# Nanobody mutations at the surface of a Sphingopyxis toxin

The target was a toxin from Sphingopyxis, or possibly one domain of it. Its binding site spanned helices, strands and loops, with hydrophobic side chains beside charged ones. The binder was a 113-residue nanobody.

Target sequence: MAVRPEAEADIEDVADYTIEQWGAEQARHYVSDLRKAIEGLATNGLRHREEADVFPGLRRARSGHHLIFYLIDDERVDVLRLLHERRDAMRHLKG

Starting nanobody: QVQLQESGGGLVQAGGSLRLSCAASGNIRYDTFTGWYRQAPGKEREFVAAIVGENLTVYADSVKGRFTISRDNAKNTVYLQMNSLKPEDTAVYYCASVLGYYWGQGTQVTVSS

Folding the sequences together gives this model.
């Protein structure tokens, strides 16, 4: 399991935003769910459809209102970015 | 908001080379995910190459070994070096940032036989 620095920064941004909007307790639960979803990709990451139209090997998984973009090879997961669902790359490709 | 501007397109003979540039401007916190896509007339847009962070590069099979993506962080610019060009590479080339959320207007590449 590898979370790239860009994805770690995305998680920190989500944490900061949710603390500001909903307080530390709510943010802790939301970020904990994000972290659990990321860790679960080591087991179930191949179940999500490849988004080859965006770029080869790319997959996405949802946690709450965020999408986790990752690569997976031989059970090694490389988490690239997290984006809010309104910034989903597939919406832009279809438009 | 992020704005992207492609440049470097043009007409070139088969076997030739071009270098495309994608200059990013605006409110970019981490512009570390940039990709190139292309669209030929009557075809769907297809992935060409992407760079993530400093050193993760991904290429479409059709361009591997011929195209190289690179980044100049000081200039917020991503380059696509296109060598050994073929008529099949003829398309409008678009750069995109943040997994395709921001798109440039495109630059035409035409490869004559």
């Amino acid at each position: 399991m590898a979370v790239r620095p860009e994805a770690e920064a995305d998680i920190e941004d989500v944490a900061d935003y949710t603390i500001e909007q909903w307080g530390a307790e709510q943010a802790r639960h939301y970020v904990s769910d994000l972290r659990k979803a990321i860790e679960g990709l080591a087991t179930n990451g191949l179940r999500h459809r490849e988004e080859a139209d965006v770029f080869p090997g790319l997959r996405r998984a949802r946690s709450g209102h965020h999408l986790i973009f990752y690569l997976i090879d031989d059970e090694r997961v490389d988490v690239l970015r997290l984006l809010h669902e309104r910034r989903d790359a597939m919406r832009h490709l279809k438009g | 908001q992020v704005q992207l501007q492609e440049s470097g397109g043009g007409l070139v003979q088969a076997g030739g080379s071009l270098r495309l540039s994608c200059a990013a401007s605006g409110n970019i916190r981490y512009d570390t995910f940039t990709g190139w896509y292309r669209q030929a007339p009557g075809k769907e847009r297809e992935f060409v190459a992407a760079i993530v962070g400093e050193n993760l590069t991904v290429y479409a099979d059709s361009v591997k070994g011929r195209f190289t993506i690179s980044r100049d962080n000081a200039k917020n610019t991503v380059y696509l070096q296109m060598n050994s060009l073929k008529p099949e590479d003829t398309a409008v080339y678009y750069c995109a940032s943040v997994l395709g959320y921001y798109w440039g207007q495109g630059t035409q590449v035409t490869v004559s036989s």

All structures were predictions, and outcomes were computed from their interfaces, not measured. Numbering is sequential along each chain. Mutations were always in the nanobody, and each mutant was built on and compared with the baseline, the best design so far.

## Tyr101 to Val, Tyr102 to Ile

In CDR3, Tyr101 lay against target Arg87 and His92, while Tyr102 had no stable partner. The mutant ranked about level with the baseline. It could not be placed reliably, leaving its contacts unknown.

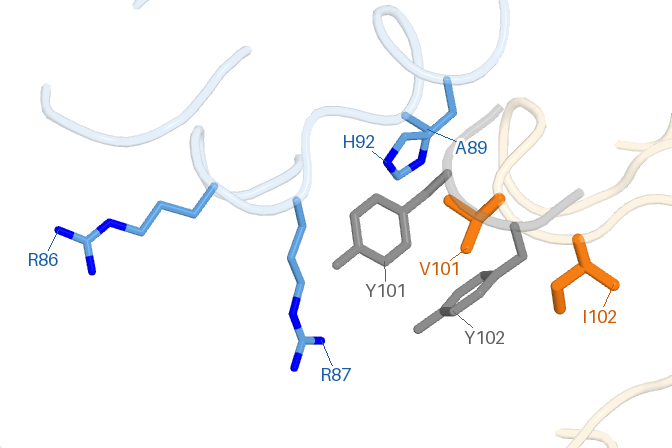
Tyr101 to Val and Tyr102 to Ile with target Arg87 and His92; old side chains are gray, new ones orange and target residues blue. Here and below, any dashes link polar atoms that lie close in one sampled model; only those that persist from model to model count as bonds in the text.

## Tyr30 to Trp, Tyr101 to Asp, Tyr102 to Trp

Of these tyrosines, only Tyr101 consistently touched the target. The ranking hardly moved, and the binding mode was again uncertain.

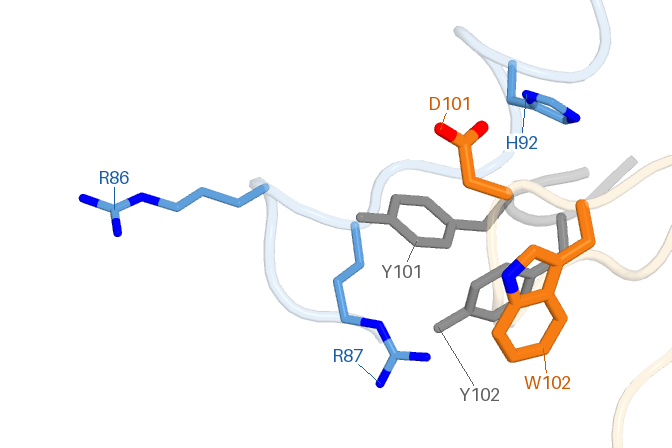
Tyr101 to Asp and Tyr102 to Trp with target Arg86, Arg87 and His92.

## Leu56 to Glu, Leu99 to Asn

Leu56 in CDR2 rested on target Arg4, and Leu99 in CDR3 on target Phe69 and Leu83. This mutant underperformed in silico and had no dependable placement. Asn may have suited Leu99's hydrophobic partners poorly, although Glu56 could also have contributed.

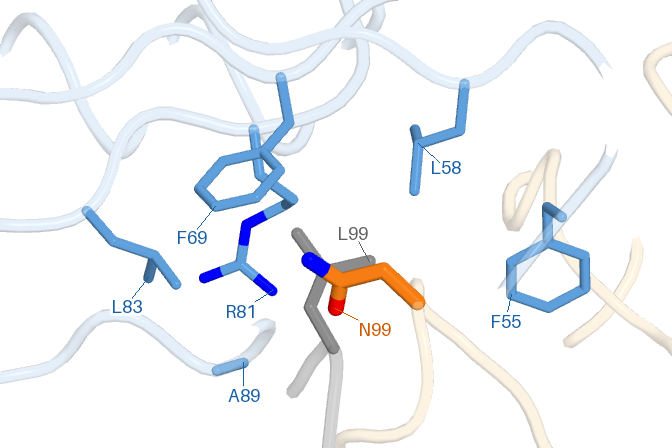
Leu99 to Asn with target Phe69 and Leu83.

## Thr32 to Ser, Leu56 to Arg

Thr32 in CDR1 touched target Glu6, and Leu56 touched target Arg4. The mutant ranked higher and became the baseline. Ser32 hydrogen-bonded to Glu6 through side chain and backbone, and Tyr30 also reached Glu6. Arg56 lay along target Leu71 and formed salt bridges with Asp73 and Asp78. Its long, positively tipped chain plausibly suited this mixed patch, but either mutation could have driven the gain.

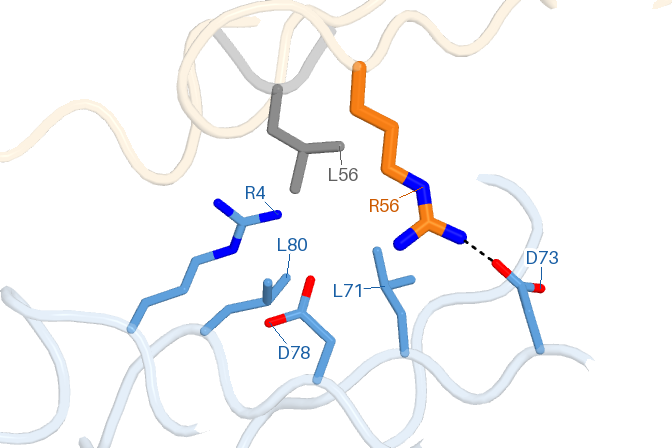
Leu56 to Arg with target Leu71, Asp73 and Asp78.

## Ser32 to Arg, Phe33 to Met, Leu99 to Lys

Ser32 bonded to target Glu6, Phe33 in CDR1 met target Phe55, and Leu99 now touched target Phe69 and Arg81. The mutant ranked far lower, with no reliable model of the complex. Disrupted hydrogen bonds or a positive charge near Arg81 were possible causes.

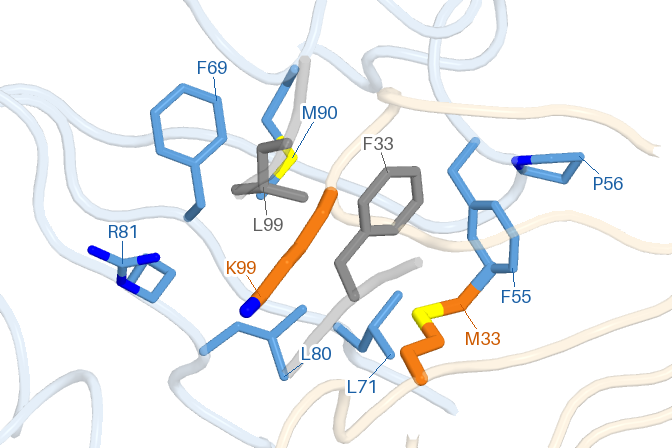
Leu99 to Lys and Phe33 to Met with target Phe55, Phe69 and Arg81.

## Tyr30 to Trp, Ser32 to Thr, Tyr59 to Trp

Tyr30 and Ser32 both contacted target Glu6, whereas Tyr59 in CDR2 lacked a steady partner. The combination underperformed heavily in silico. Its placement was too uncertain to show why.

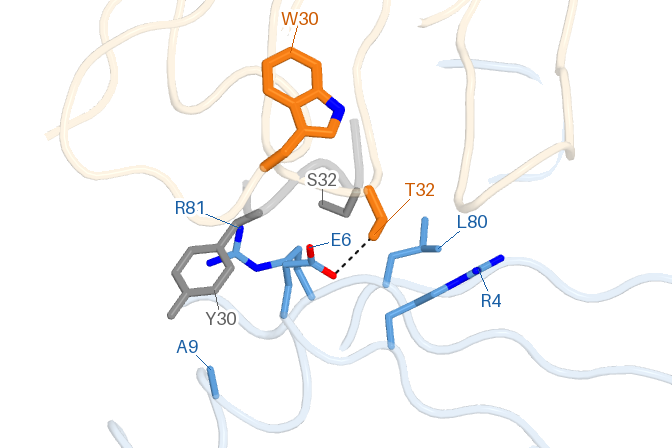
Ser32 to Thr and Tyr30 to Trp with target Glu6 and Ala9.

## Tyr30 to Gly, Leu99 to His

Tyr30 leaned on target Glu6, and Leu99 on target Phe69 and Arg81. The ranking fell sharply, and no trustworthy arrangement emerged. A more polar residue at 99 was again a suspect, though not an isolated one.

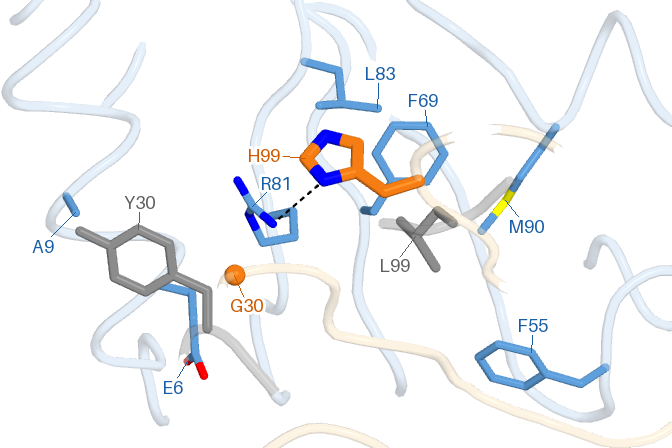
Leu99 to His and Tyr30 to Gly with target Glu6, Phe69 and Arg81.

## Phe33 to Asn

Phe33 sat against target Phe55. This mutant outperformed the baseline in silico and replaced it. Asn33 only grazed target Glu6, Leu80 and Arg81, but the nanobody shifted. Glu54 gained a salt bridge to target Arg4, Val98 reached Phe55 and Leu99 reached Leu80, while Tyr30 left Glu6. Removing the ring probably allowed a better overall fit.

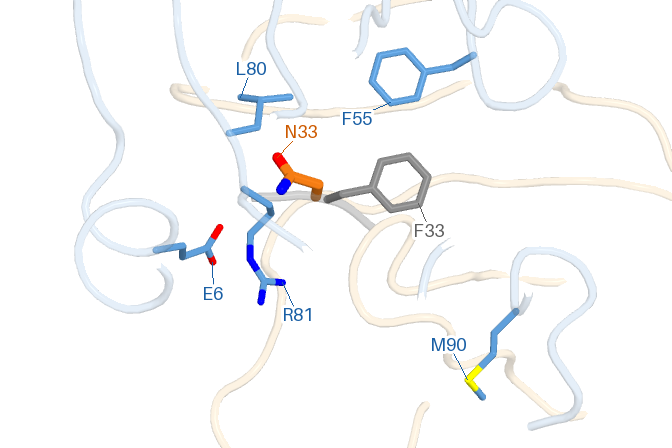
Phe33 to Asn with target Glu6, Phe55, Leu80 and Arg81.

## Glu54 to Gln, Val58 to Ile, Leu99 to His

In CDR2, Glu54 paired with target Arg4 and Val58 touched target Pro56, while Leu99 contacted target Phe69, Leu80 and Arg81. The mutant ranked much lower. The nanobody moved, bringing its Arg71 near the like-charged Arg4. Ile58 kept Pro56, but Gln54 lost the salt bridge and His99 touched only Phe69 and Leu83. Both losses may have mattered.

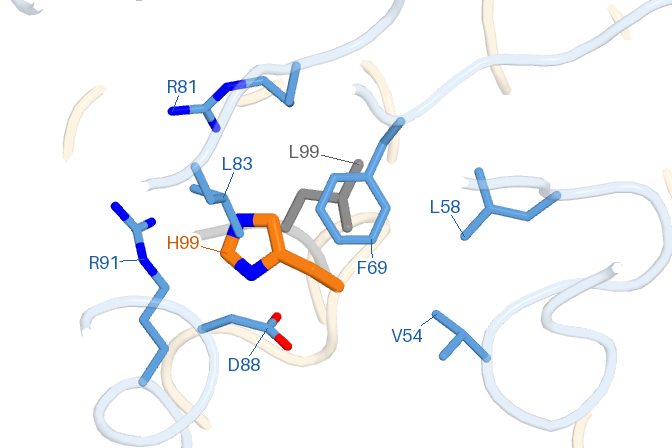
Leu99 to His with target Phe69, Arg81 and Leu83.

## Val98 to Ile, Leu99 to Phe

Val98 in CDR3 met target Phe55, and Leu99 met target Phe69, Leu80 and Arg81. The pair ranked higher and was carried forward. Ile98 retained Phe55, while Phe99 added target Leu58 and Leu83 to its partners. Fuller hydrophobic packing apparently outweighed the loss of Arg29's contacts with target Ala9, Asp10 and Asp13.

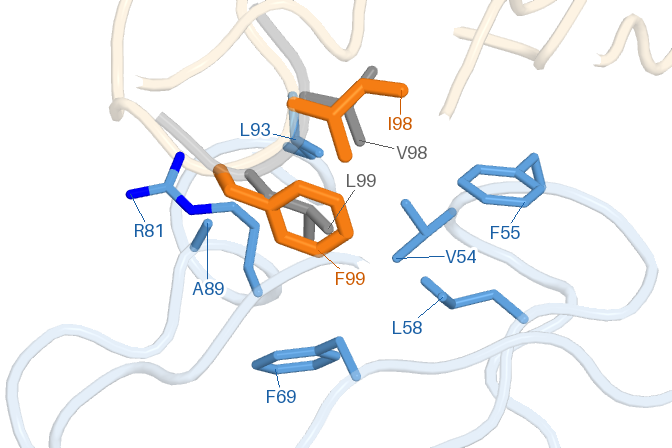
Leu99 to Phe and Val98 to Ile with target Phe55, Leu58, Phe69 and Leu83.

## Tyr30 to Ser, Asn33 to Thr, Val52 to Phe

Tyr30 now made a backbone hydrogen bond to target Arg81, Asn33 bonded to target Glu6, and Val52 in CDR2 touched target Phe55 and Leu80. The mutant underperformed by a wide margin in silico. Both hydrogen bonds vanished, Phe52 contacted target Leu71 instead, and Glu54 lost Arg4. The ring may have been too large for the valine's space.

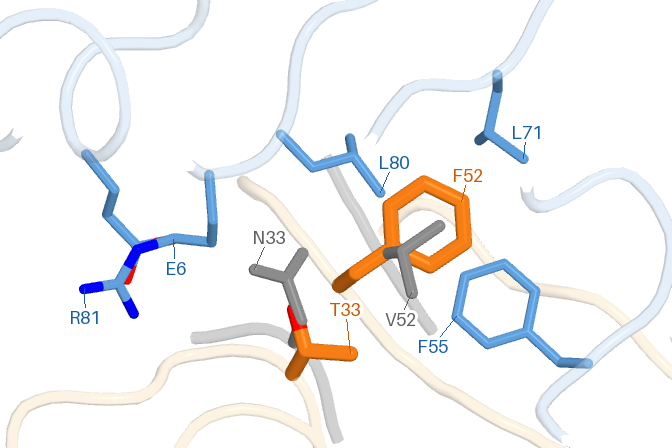
Val52 to Phe and Asn33 to Thr with target Glu6, Phe55, Leu71 and Leu80.

## Phe99 to Tyr, Tyr101 to Phe

Phe99 occupied the hydrophobic patch around target Phe69. Tyr101 lay along target Arg87, Asp88 and Ala89, bonding to Arg87's backbone. The exchange ranked far lower. Tyr99 lost Leu58 and Leu80, and Phe101 touched only Ala89 and His92. A hydroxyl at 99 may have been costly to bury among nonpolar side chains.

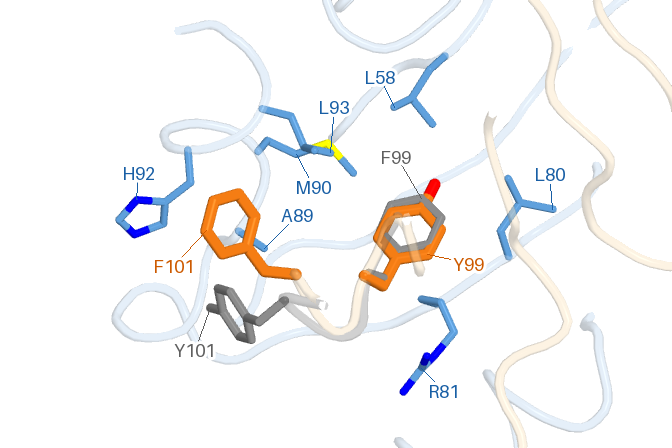
Phe99 to Tyr and Tyr101 to Phe with target Leu58, Leu80, Ala89 and His92.

## Arg56 to Lys, Ala96 to Leu

Arg56 contacted target Leu71 and Asp73, while Ala96 in CDR3 had no regular partner. The mutant roughly tied with the baseline, which was retained. Lys56 preserved both the packing and the salt bridge, suggesting that either long cation could serve. Leu96 merely brushed target Leu93.

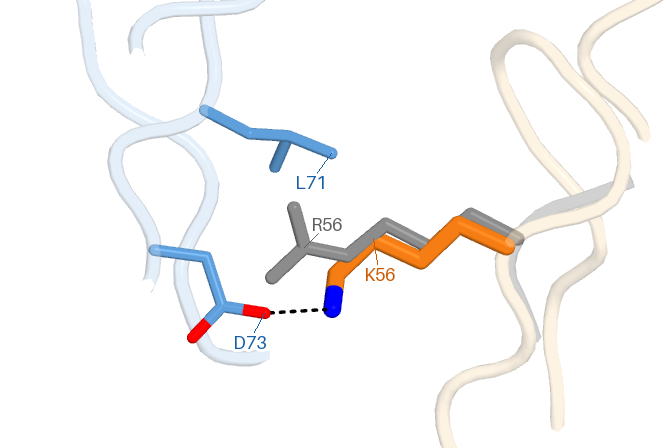
Arg56 to Lys with target Leu71 and Asp73.

## Ser32 to Ile, Asn33 to Tyr, Tyr101 to Val

Ser32 and Asn33 bonded to target Glu6, and Tyr101 to the backbone of target Arg87. This mutant ranked lower. Tyr33 bonded to target Arg4 and spread over Glu6, Leu80 and Arg81, while Val101 touched target His92. Neither Ile32 nor Tyr33 hydrogen-bonded to Glu6, a likely cost.

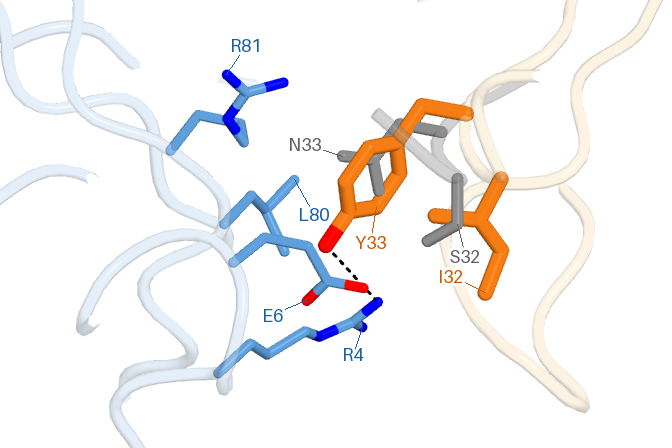
Asn33 to Tyr and Ser32 to Ile with target Arg4, Glu6, Leu80 and Arg81.

## Gly53 to Leu, Glu54 to Asp

Gly53 in CDR2 lightly touched target Arg4 and Leu80, and Glu54 lay against Arg4 in a salt bridge. The mutant underperformed in silico. Asp54 kept the bridge without the packing, and Leu53 contacted target Arg4, Leu71, Asp78 and Leu80. These contacts did not clearly explain the decline, though the loop may have needed glycine's flexibility.

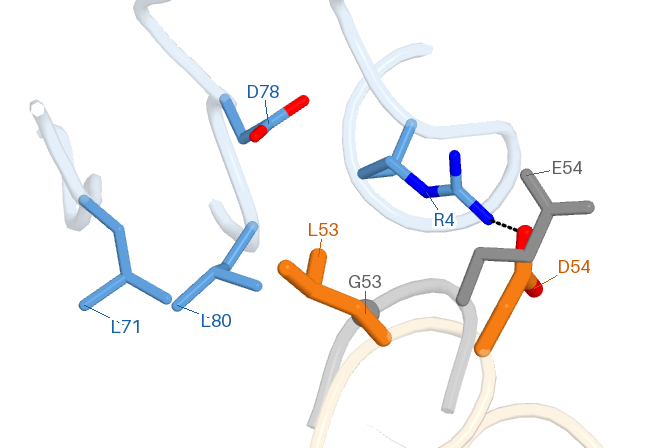
Gly53 to Leu and Glu54 to Asp with target Arg4, Leu71, Asp78 and Leu80.

## Asn33 to Tyr

Asn33 hydrogen-bonded to target Glu6. Its replacement alone ranked lower. Tyr33 contacted target Glu6, Leu80 and Arg81 and bonded to Leu80's backbone. However, Ser32 lost its backbone bond to Glu6 and Asp31 its salt bridge to Arg81, suggesting that the ring displaced its neighbours.

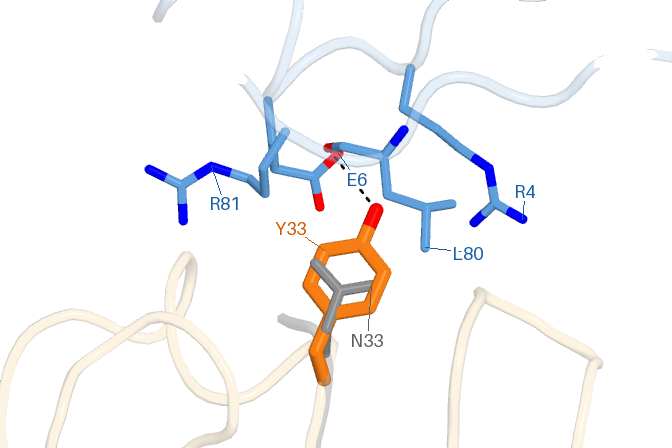
Asn33 to Tyr with target Glu6, Leu80 and Arg81.

## Tyr101 to Phe

Tyr101's hydroxyl-bearing ring lay by target Arg87 to Ala89, with a bond to Arg87's backbone. The ranking was essentially unchanged, and the baseline stayed. Phe101 still touched Arg87 and Ala89 without that bond, which therefore seemed dispensable. This implicated Tyr99 in the earlier drop with Tyr99 and Phe101.

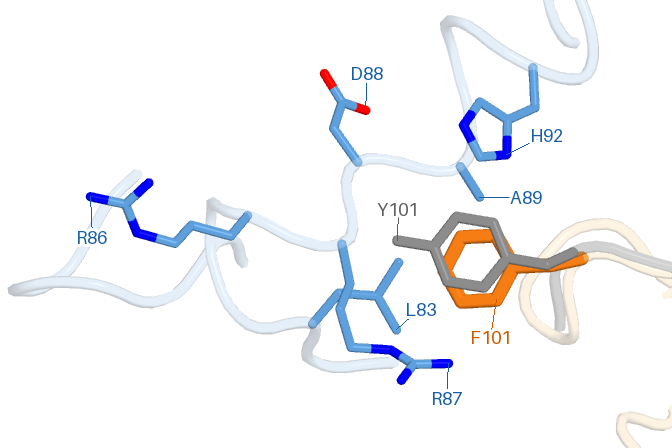
Tyr101 to Phe with target Arg87, Asp88 and Ala89.

## Tyr30 to Lys, Asn55 to Asp, Tyr101 to Gly

Tyr30 bonded to target Arg81, Asn55 in CDR2 had no stable contact, and Tyr101 covered target Arg87 to Ala89. The mutant outperformed the baseline in silico and succeeded it. Lys30 and Gly101 made only glancing contacts, and Asp55 no steady ones. Framework Tyr37 and Trp103, however, gained target Leu93 and His92, respectively. Removing bulk may have let the framework approach that helix, although no mutation was isolated.

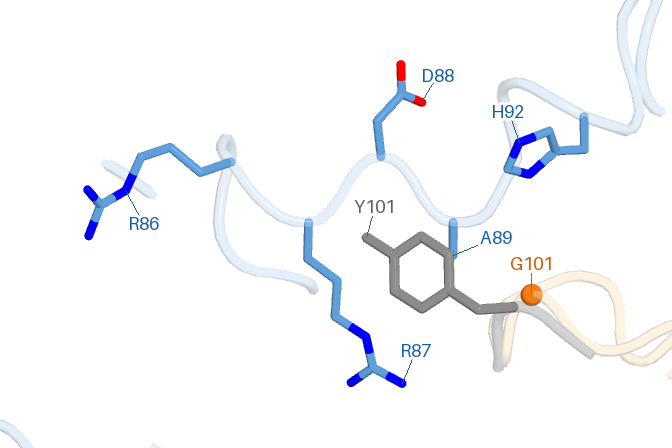
Tyr101 to Gly with target Arg87, Ala89 and His92.

## Asn33 to Tyr, Val58 to Ile

Asn33 bonded to target Glu6, and Val58 touched target Phe55 and Pro56. This mutant ranked lower. Ile58 kept the same partners, and Tyr33 bonded to Glu6 and Leu80's backbone. Yet Ser32 lost its backbone bond to Glu6 and Glu54 its bridge to Arg4, again consistent with crowding by the ring.

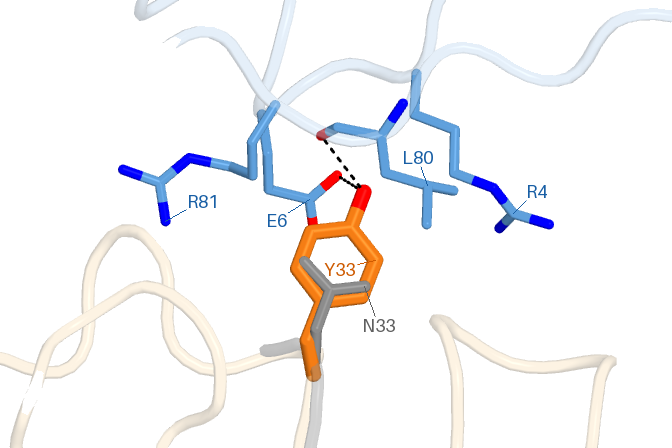
Asn33 to Tyr with target Arg4, Glu6, Leu80 and Arg81.

## Final design and the target's preferences

The best design carried Lys30, Ser32, Asn33, Asp55, Arg56, Ile98, Phe99 and Gly101. It ranked far higher than the start, with a confidently predicted interface.

Final nanobody: QVQLQESGGGLVQAGGSLRLSCAASGNIRKDSNTGWYRQAPGKEREFVAAIVGEDRTVYADSVKGRFTISRDNAKNTVYLQMNSLKPEDTAVYYCASIFGGYWGQGTQVTVSS

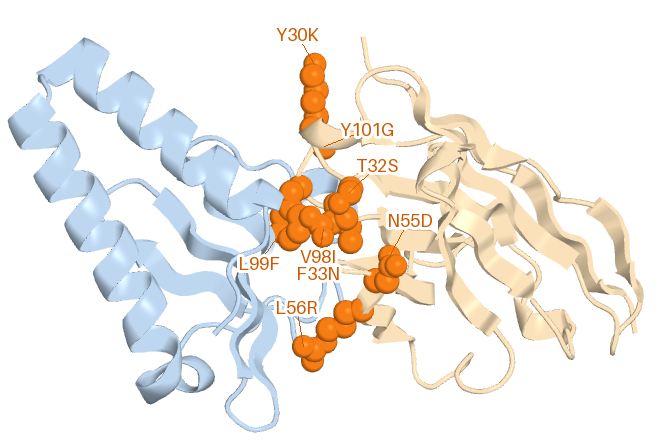
The final complex, with the target pale blue, the nanobody pale orange and side chains differing from the start as orange spheres.

The predictions favored a hydrophobic centre. Phe99 contacted target Leu58, Phe69, Leu80, Leu83 and Met90, while Phe47, Ala50, Val52, Val58 and Ile98 surrounded target Phe55. Framework Tyr37 and Trp103 covered target Leu93, and Tyr101's ring appeared unnecessary.

Around this centre, the models favored small hydrogen-bonding residues at 32 and 33 for target Glu6, Glu54 for target Arg4, and Arg or Lys at 56 for target Leu71 and Asp73. They disfavored aromatic bulk at 33 and, in combined mutants, larger residues at 32, 52 and 53 or polar groups at 99, even a single added hydroxyl.